Designing a nanobody against the flavin reductase RutF

The target was RutF from Cohaesibacter, an NADH-FMN oxidoreductase of the flavin reductase (DIM6/NTAB) family.

Target sequence: MLKIDGMRLRKAMGQYGTGIAVATTLDGDGAPHGLTINSFNSVSLDPPLVLWSLSHKSGNLNAFSQSDHFAINVLSQQQKEISVRFATPEADRFTDTDWHQGETGSPLLRDVVACLECKVEQMVEGGDHVIFIGRVVAATHLELPPLLYHGGAYHSLGPALD

The binder was a 124-residue nanobody, numbered here sequentially rather than by an antibody scheme.

Starting sequence: QVQLVESGGGLVQAGGSLRLSCAASRRLSGFNSLAWFRQAPGKEREFVAKIETKDGSTTYGDSVKGRFTISRDNAEYLVYLQMDSLKPEDTAVYYCAALLKLEMDWYYGEITYWGQGTQVTVSS

Predicted structure:
């Protein structure tokens, strides 16, 4: 049986261009938690479901696993600094970030391209990750160009192709 | 935004010593490591030295081991490269770098911030 090298796999997956979002929640003490993600994807329109996955090694795992809600904050191309902040280990993520609580309690970041407030529908074990499936209960968006990620680097949206 | 500004370069005779400094716009402890690289004309950028911010451990390129020392100041804004027993082959532009490891849900990335460089010329 062939064994896939982890670095080779990550490089291949990195060629799939994605948006960048920050997943957010509150822990049991009401403290905000969040991390930068690029595993966000759609699942269903009816019921309205989305997913993302989180490594078992993440320091945020307990907060997200013990909460019944999260928000997906899709970042604009002007929010690269926020993306770096929420991807930096041990960083103070919320003090200098403009946010407020949404309807479910999850932190909502200001001036994002899109915001999806979710209740946790299901958590599914996926090897060394947990898949979070969320039921979307509120959705907003702005007309802003998105922050993109490809090949291990941040990108802006280029001109639309004909 | 992170800024790194190198200083202390110049002309020095072979066998001499020179100390480079790199001033960071943020505390060094906010990065995973600080490093020096160099690039001679027509050559690829070469690793020189690295210091880990968590435990202070250091790593050196083979061509500079035993001659160069990387350190940082107690205020955590300056990184130094002490260069002893300099050779003409050490002639290069020296760059300060700060490395920040990023952790996402799926991908581990790294951002490297670079300084503008400072010229070191070693004459025979």
């Amino acid at each position: 049986m062939l064994k896939i090298d982890g670095m080779r796999l990550r490089k291949a997956m990195g060629q799939y261009g994605t948006g960048i979002a920050v997943a957010t929640t509150l822990d049991g003490d009401g403290a905000p938690h969040g991390l930068t993600i690029n595993s966000f994807n759609s699942v269903s329109l009816d019921p309205p479901l989305v997913l993302w996955s989180l490594s078992h090694k993440s320091g945020n795992l307990n907060a997200f696993s013990q909460s019944d809600h999260f928000a997906i904050n899709v970042l604009s191309q002007q929010q690269k600094e926020i993306s770096v902040r929420f991807a930096t280990p041990e960083a103070d993520r919320f003090t200098d970030t403009d946010w407020h609580q949404g309807e479910t309690g999850s932190p909502l970041l200001r001036d994002v391209v899109a915001c999806l407030e979710c209740k946790v529908e299901q958590m599914v074990e996926g090897g060394d990750h947990v898949i979070f499936i969320g039921r979307v209960v509120a959705a907003t968006h702005l007309e802003l160009p998105p922050l993109l990620y490809h090949g291990g680097a941040y990108h802006s949206l280029g001109p639309a192709l004909d | 935004q992170v800024q790194l500004v190198e200083s202390g370069g110049g002309l020095v005779q072979a066998g001499g010593s020179l100390r480079l400094s790199c001033a960071a716009s943020r505390r060094l402890s906010g990065f995973n490591s600080l490093a020096w690289f160099r690039q001679a004309p027509g050559k690829e950028r070469e690793f020189v030295a690295k210091i880990e911010t968590k435990d202070g451990s250091t790593t050196y390129g083979d061509s500079v081991k035993g001659r160069f020392t990387i350190s940082r100041d107690n205020a955590e804004y300056l990184v130094y490269l002490q260069m002893d027993s300099l050779k003409p082959e050490d002639t290069a532009v020296y760059y300060c770098a700060a490395l920040l490891k990023l952790e996402m849900d799926w991908y581990y990335g790294e951002i490297t911030y670079w300084g503008q460089g400072t010229q070191v010329t070693v004459s025979s």

The site on RutF spanned helical residues around R10 and V84, strand residues including T36 and Y149, and loops carrying N38 and D92. All structures and changes in binding were computed, and none was checked by experiment. At each step, a script made replacements in the parent sequence, the best design so far. The starting nanobody had no reliable modelled pose.

The first step was S33→A/D105→G, and predicted binding was worse than the parent's. It removed a hydroxyl from the binder's CDR1 loop and a charge from CDR3. Neither design settled into a dependable pose, so no contacts could explain the result.

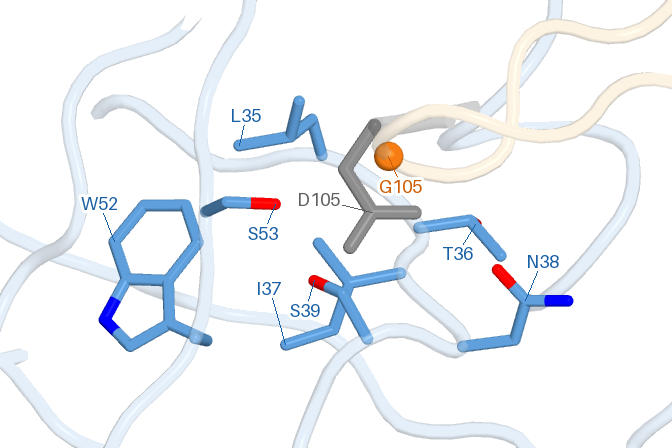
D105→G near target T36, I37, N38 and S39, with the old side chain in gray, the new in orange and target residues in blue. Only one of the repeated predictions is pictured each time, with dashes for its possible hydrogen bonds; the discussion ignores those that don't recur across predictions.

In the L100→W/W106→Y/Y107→W variant, the modelled interaction was weakened. These replacements changed the size of CDR3 side chains, but the placement remained uncertain and the parent was kept.

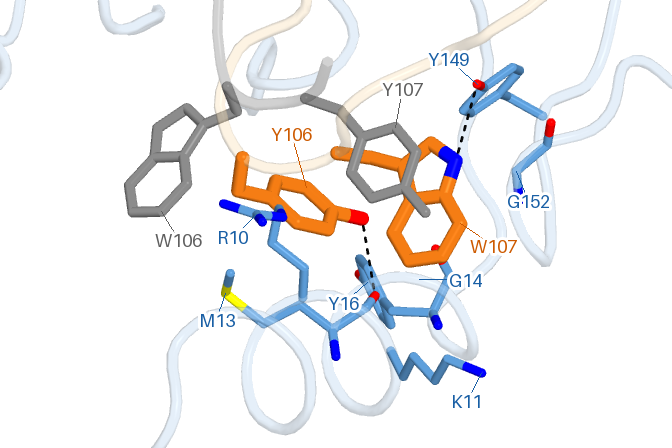
W106→Y and Y107→W beside target R10, M13, G14 and Y149.

D55→S/Y107→W was favorable for predicted binding and became the parent. A defined pose emerged, with binder W107 lying against target R10, G14, Y149 and G152 and hydrogen-bonding to Y149. A broad indole can cover the flat surface that glycines leave, which may explain the fit. S55, in CDR2, made no lasting contact, though removing its charge could also have mattered.

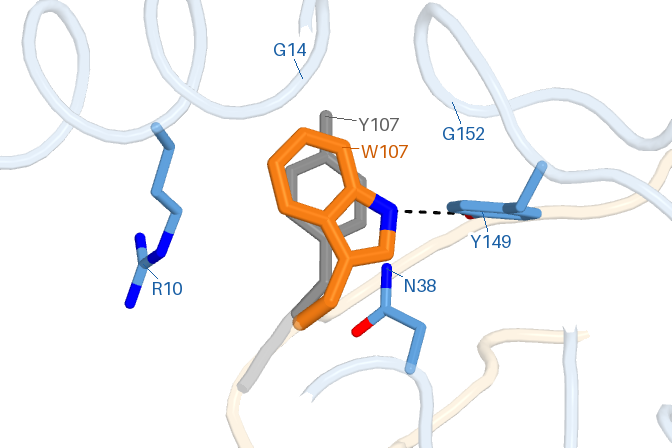
Y107→W among target R10, G14, Y149 and G152.

Judged against this parent, L102→P/D105→N had a looser predicted hold. Binder L102 had rested on target V84 and A87, while D105 had hydrogen-bonded with T36, N38, S39 and H129. The variant had no reliable pose. Proline may have distorted CDR3, or the neutral amide may have suited that polar network less well.

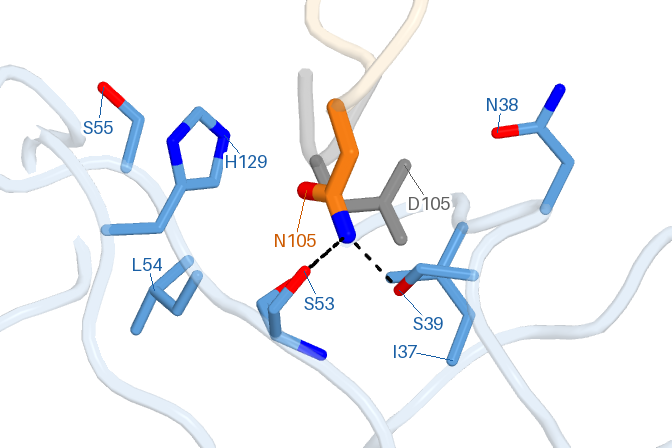
D105→N near target N38, S39 and H129.

G30→S/L100→A/M104→F also underperformed the parent in the calculations. Binder G30 had made no stable contact, L100 had grazed target V84 and T88, and M104 had nestled against I20, T36, Y149 and Y154. The pose became uncertain, leaving the cause unresolved.

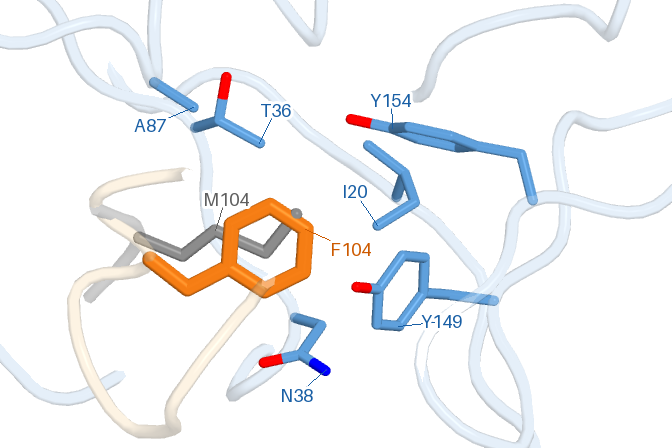
M104→F among target I20, T36, Y149 and Y154.

The M104→F/I111→E variant was predicted to bind more favorably than the parent, and both replacements were carried forward. Binder F104 kept methionine's contacts with target I20, T36 and Y149, exchanging Y154 for N38 and A87. Position 111 gave up packing on Y154 for a salt bridge to target K80, and binder Y108 lost its packing on R10. A ring in a largely nonpolar pocket and an acid beside a lysine are both plausible gains, but their contributions could not be separated.

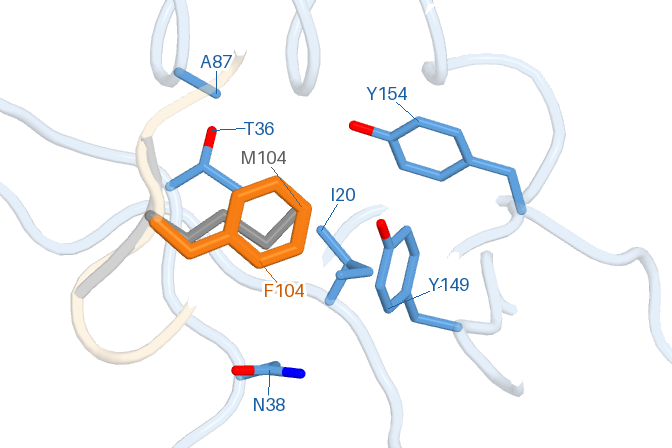
M104→F with target I20, T36, N38, A87 and Y149.

Predicted binding after R27→T/G30→S was far worse than the parent's, and the pose was no longer dependable. Neither CDR1 position had been in steady touch with RutF, so the contacts did not account for the drop.

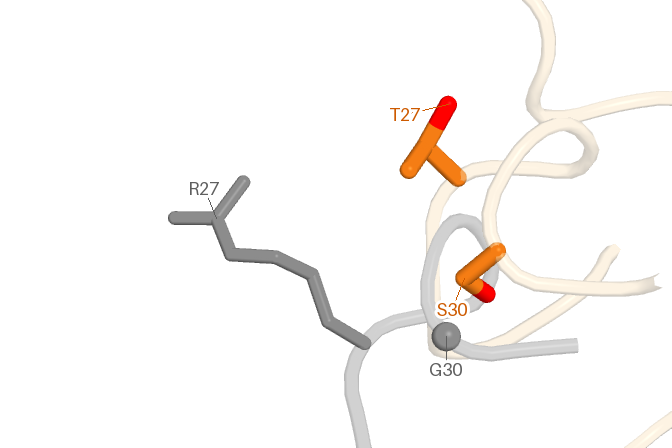
R27→T and G30→S, with no target residue close enough to draw.

In the G30→S/L100→A/L102→F variant, the computed interaction was greatly strengthened, making it the new parent. Binder S30 hydrogen-bonded to the backbone of target D92, and A100 only brushed V84 and T88, where leucine had packed on T88. F102 retained V84 and A87 and reached Y154, suggesting that a ring covered this hydrophobic patch more fully. Elsewhere, binder V2 met target E81, and R26 met D96 while approaching the like-charged R85, although Q1 and D105 lost some hydrogen bonds. G30→S and L100→A had appeared in poorer variants, so their effect seemed to depend on the surrounding sequence.

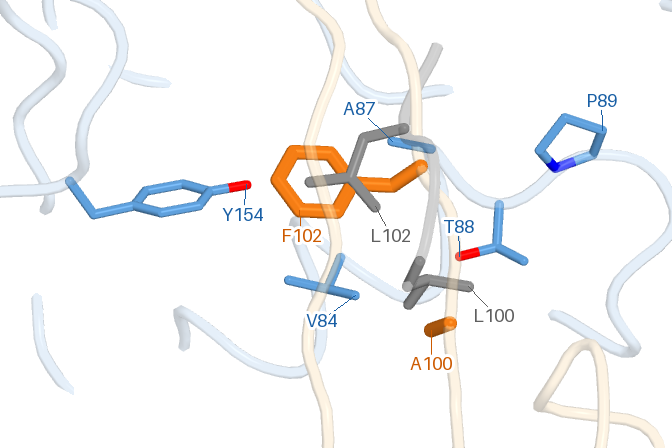
L100→A and L102→F near target V84, A87, T88 and Y154.

F104→M/D105→S was unfavorable for predicted binding. Binder M104 kept target I20, T36 and Y149 but lost I37, N38 and A87. S105 hydrogen-bonded to N38, whereas aspartate had packed on I37 and engaged the backbone of both N38 and S39. Binder F102 picked up T88, apparently too little to compensate.

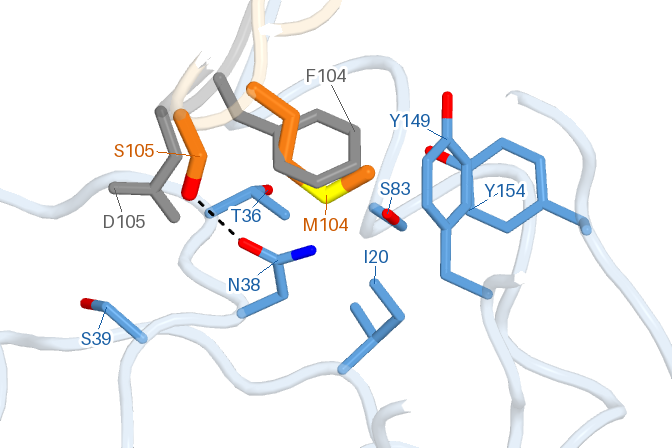
F104→M and D105→S near target I20, T36, N38, S39 and Y149.

The modelled hold of R26→I/F104→L was about as firm as the parent's, and the parent stayed. Binder I26 gave up a salt bridge to target E81 but packed on R85 and D96, ending the close approach of like charges. L104 kept phenylalanine's contacts except A87. The backbones of binder Q1 and V2 gained hydrogen bonds to E81, while D105 lost its bonds to N38 and S39. Gains and losses may have cancelled.

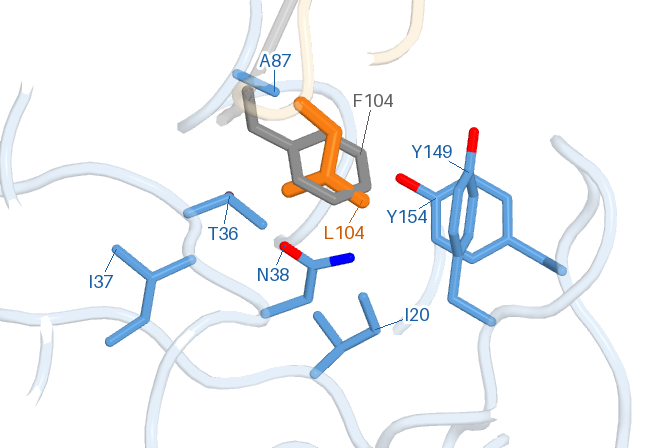
F104→L among target I20, T36, I37, N38 and Y149.

R27→N/A100→F fell far short of the parent in predicted binding and gave no trustworthy pose. By this point binder R27 had a salt bridge to target D92 and a backbone hydrogen bond to D96, while A100 sat at the edge of V84 and T88. A ring at position 100 may have crowded CDR3, though asparagine's part was not tested alone.

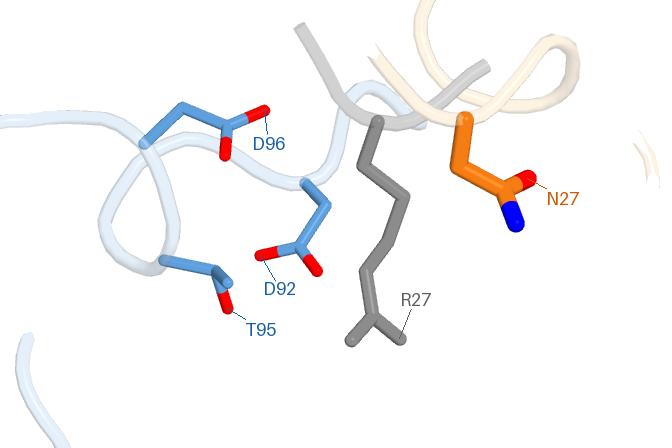
R27→N near target D92, T95 and D96.

The F104→E/D105→H variant was computed to bind far less favorably than the parent, again without a settled pose. It put a charge where binder F104 had packed on target I20, A87 and Y149, and a bulkier ring where D105 had bonded to the N38 and S39 backbone. Either mismatch could have been costly.

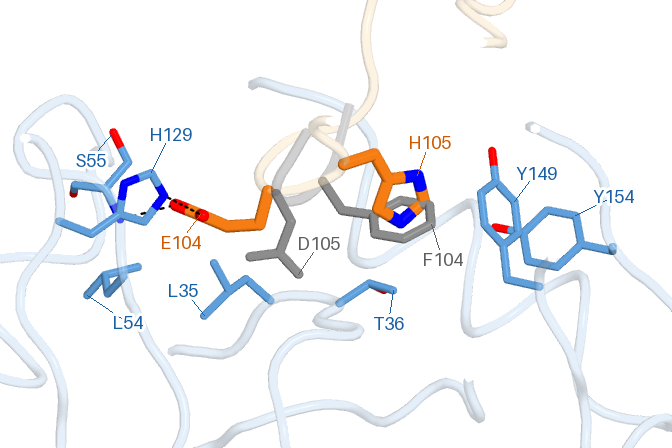
F104→E and D105→H near target T36, H129, Y149 and Y154.

Predicted binding after S29→W/F102→L was also far worse, with no reliable placement. Binder S29 had shared a backbone hydrogen bond with target D92, and F102 had covered V84, A87 and Y154. Earlier parents had held a pose with L102, which cast some suspicion on the bulky tryptophan in CDR1.

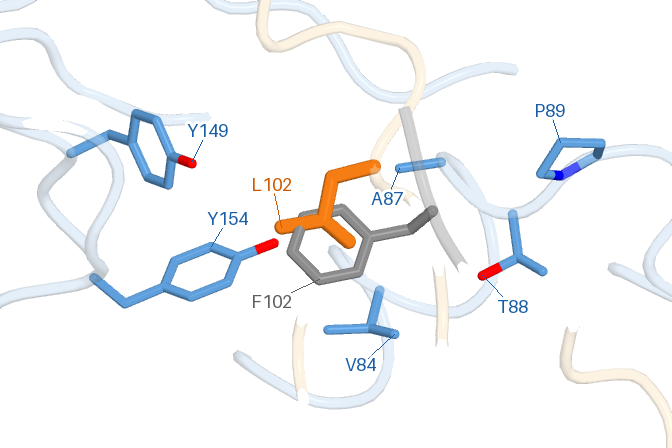
F102→L near target V84, A87 and Y154.

In the R26→I/R27→T variant, the modelled interaction was strengthened, and both replacements were kept. The binder surrendered its salt bridges to target E81 and D92. Instead, I26 packed on R85 and D96, while T27 packed on D92 and preserved the backbone bond to D96. Binder Q1 and V2 gained backbone bonds to E81, and D105 lost its bond to S39. Relief of the repulsion with R85 may have helped. R27→T had earlier belonged to a much poorer variant, another sign that context mattered.

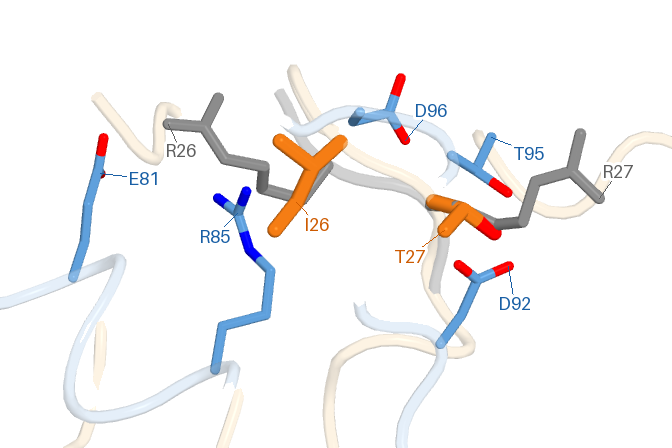
R26→I and R27→T beside target E81, R85, D92 and D96.

F102→W/Y108→G was strongly unfavorable for predicted binding, and the pose became uncertain. Tryptophan may have been too large for the patch of target V84, A87 and Y154 that binder F102 had covered. Y108 had only skimmed target R10, but glycine there could have loosened CDR3.

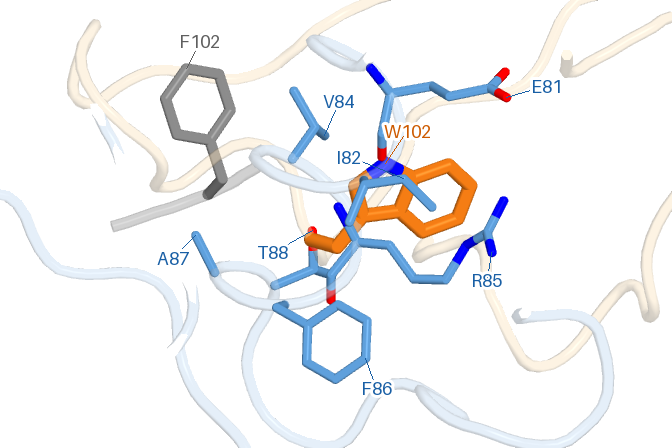
F102→W, overlaid on the parent's pose, near target V84, R85 and A87.

The best design overall was the R26→I/R27→T variant, which also carried G30→S/D55→S/L100→A/L102→F/M104→F/Y107→W/I111→E. It had a confidently modelled interface and far better predicted binding than the start.

Final sequence: QVQLVESGGGLVQAGGSLRLSCAASITLSSFNSLAWFRQAPGKEREFVAKIETKSGSTTYGDSVKGRFTISRDNAEYLVYLQMDSLKPEDTAVYYCAALAKFEFDWWYGEETYWGQGTQVTVSS

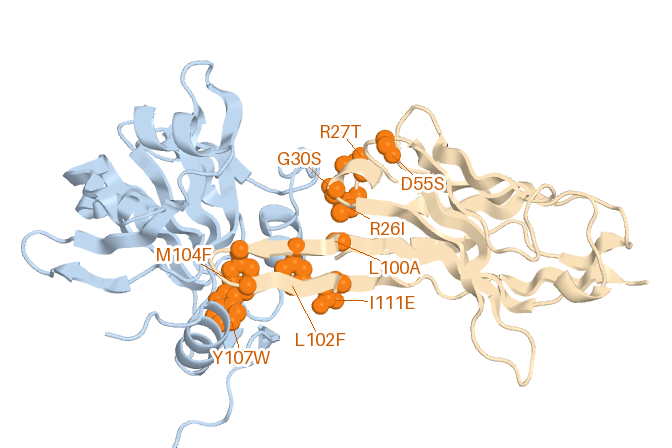
The final complex, with the target in pale blue, the binder in pale orange and side chains that differ from the start as orange spheres.

For this site, the predictions favor an aromatic CDR3: binder F102 on target V84, A87 and Y154, F104 against I20, T36 and Y149, and W106 and W107 along the helix bearing R10 and M13. They favor acids at binder 105, facing the N38 backbone, and at 111, facing K80. In CDR1 they favor uncharged I26 and T27 beside target R85, D92 and D96, with small serines at 29 and 30 bonding to D92. Binder Q1 and V2 on target E81, Y77 on D96 and the E103 backbone on A87 complete the interface. Because replacements always came in groups, the warnings are tentative, but the predictions disfavor bulky rings at binder 29 or 100, proline or tryptophan at 102, an acid at 104, glycine at 108 and loss of D105.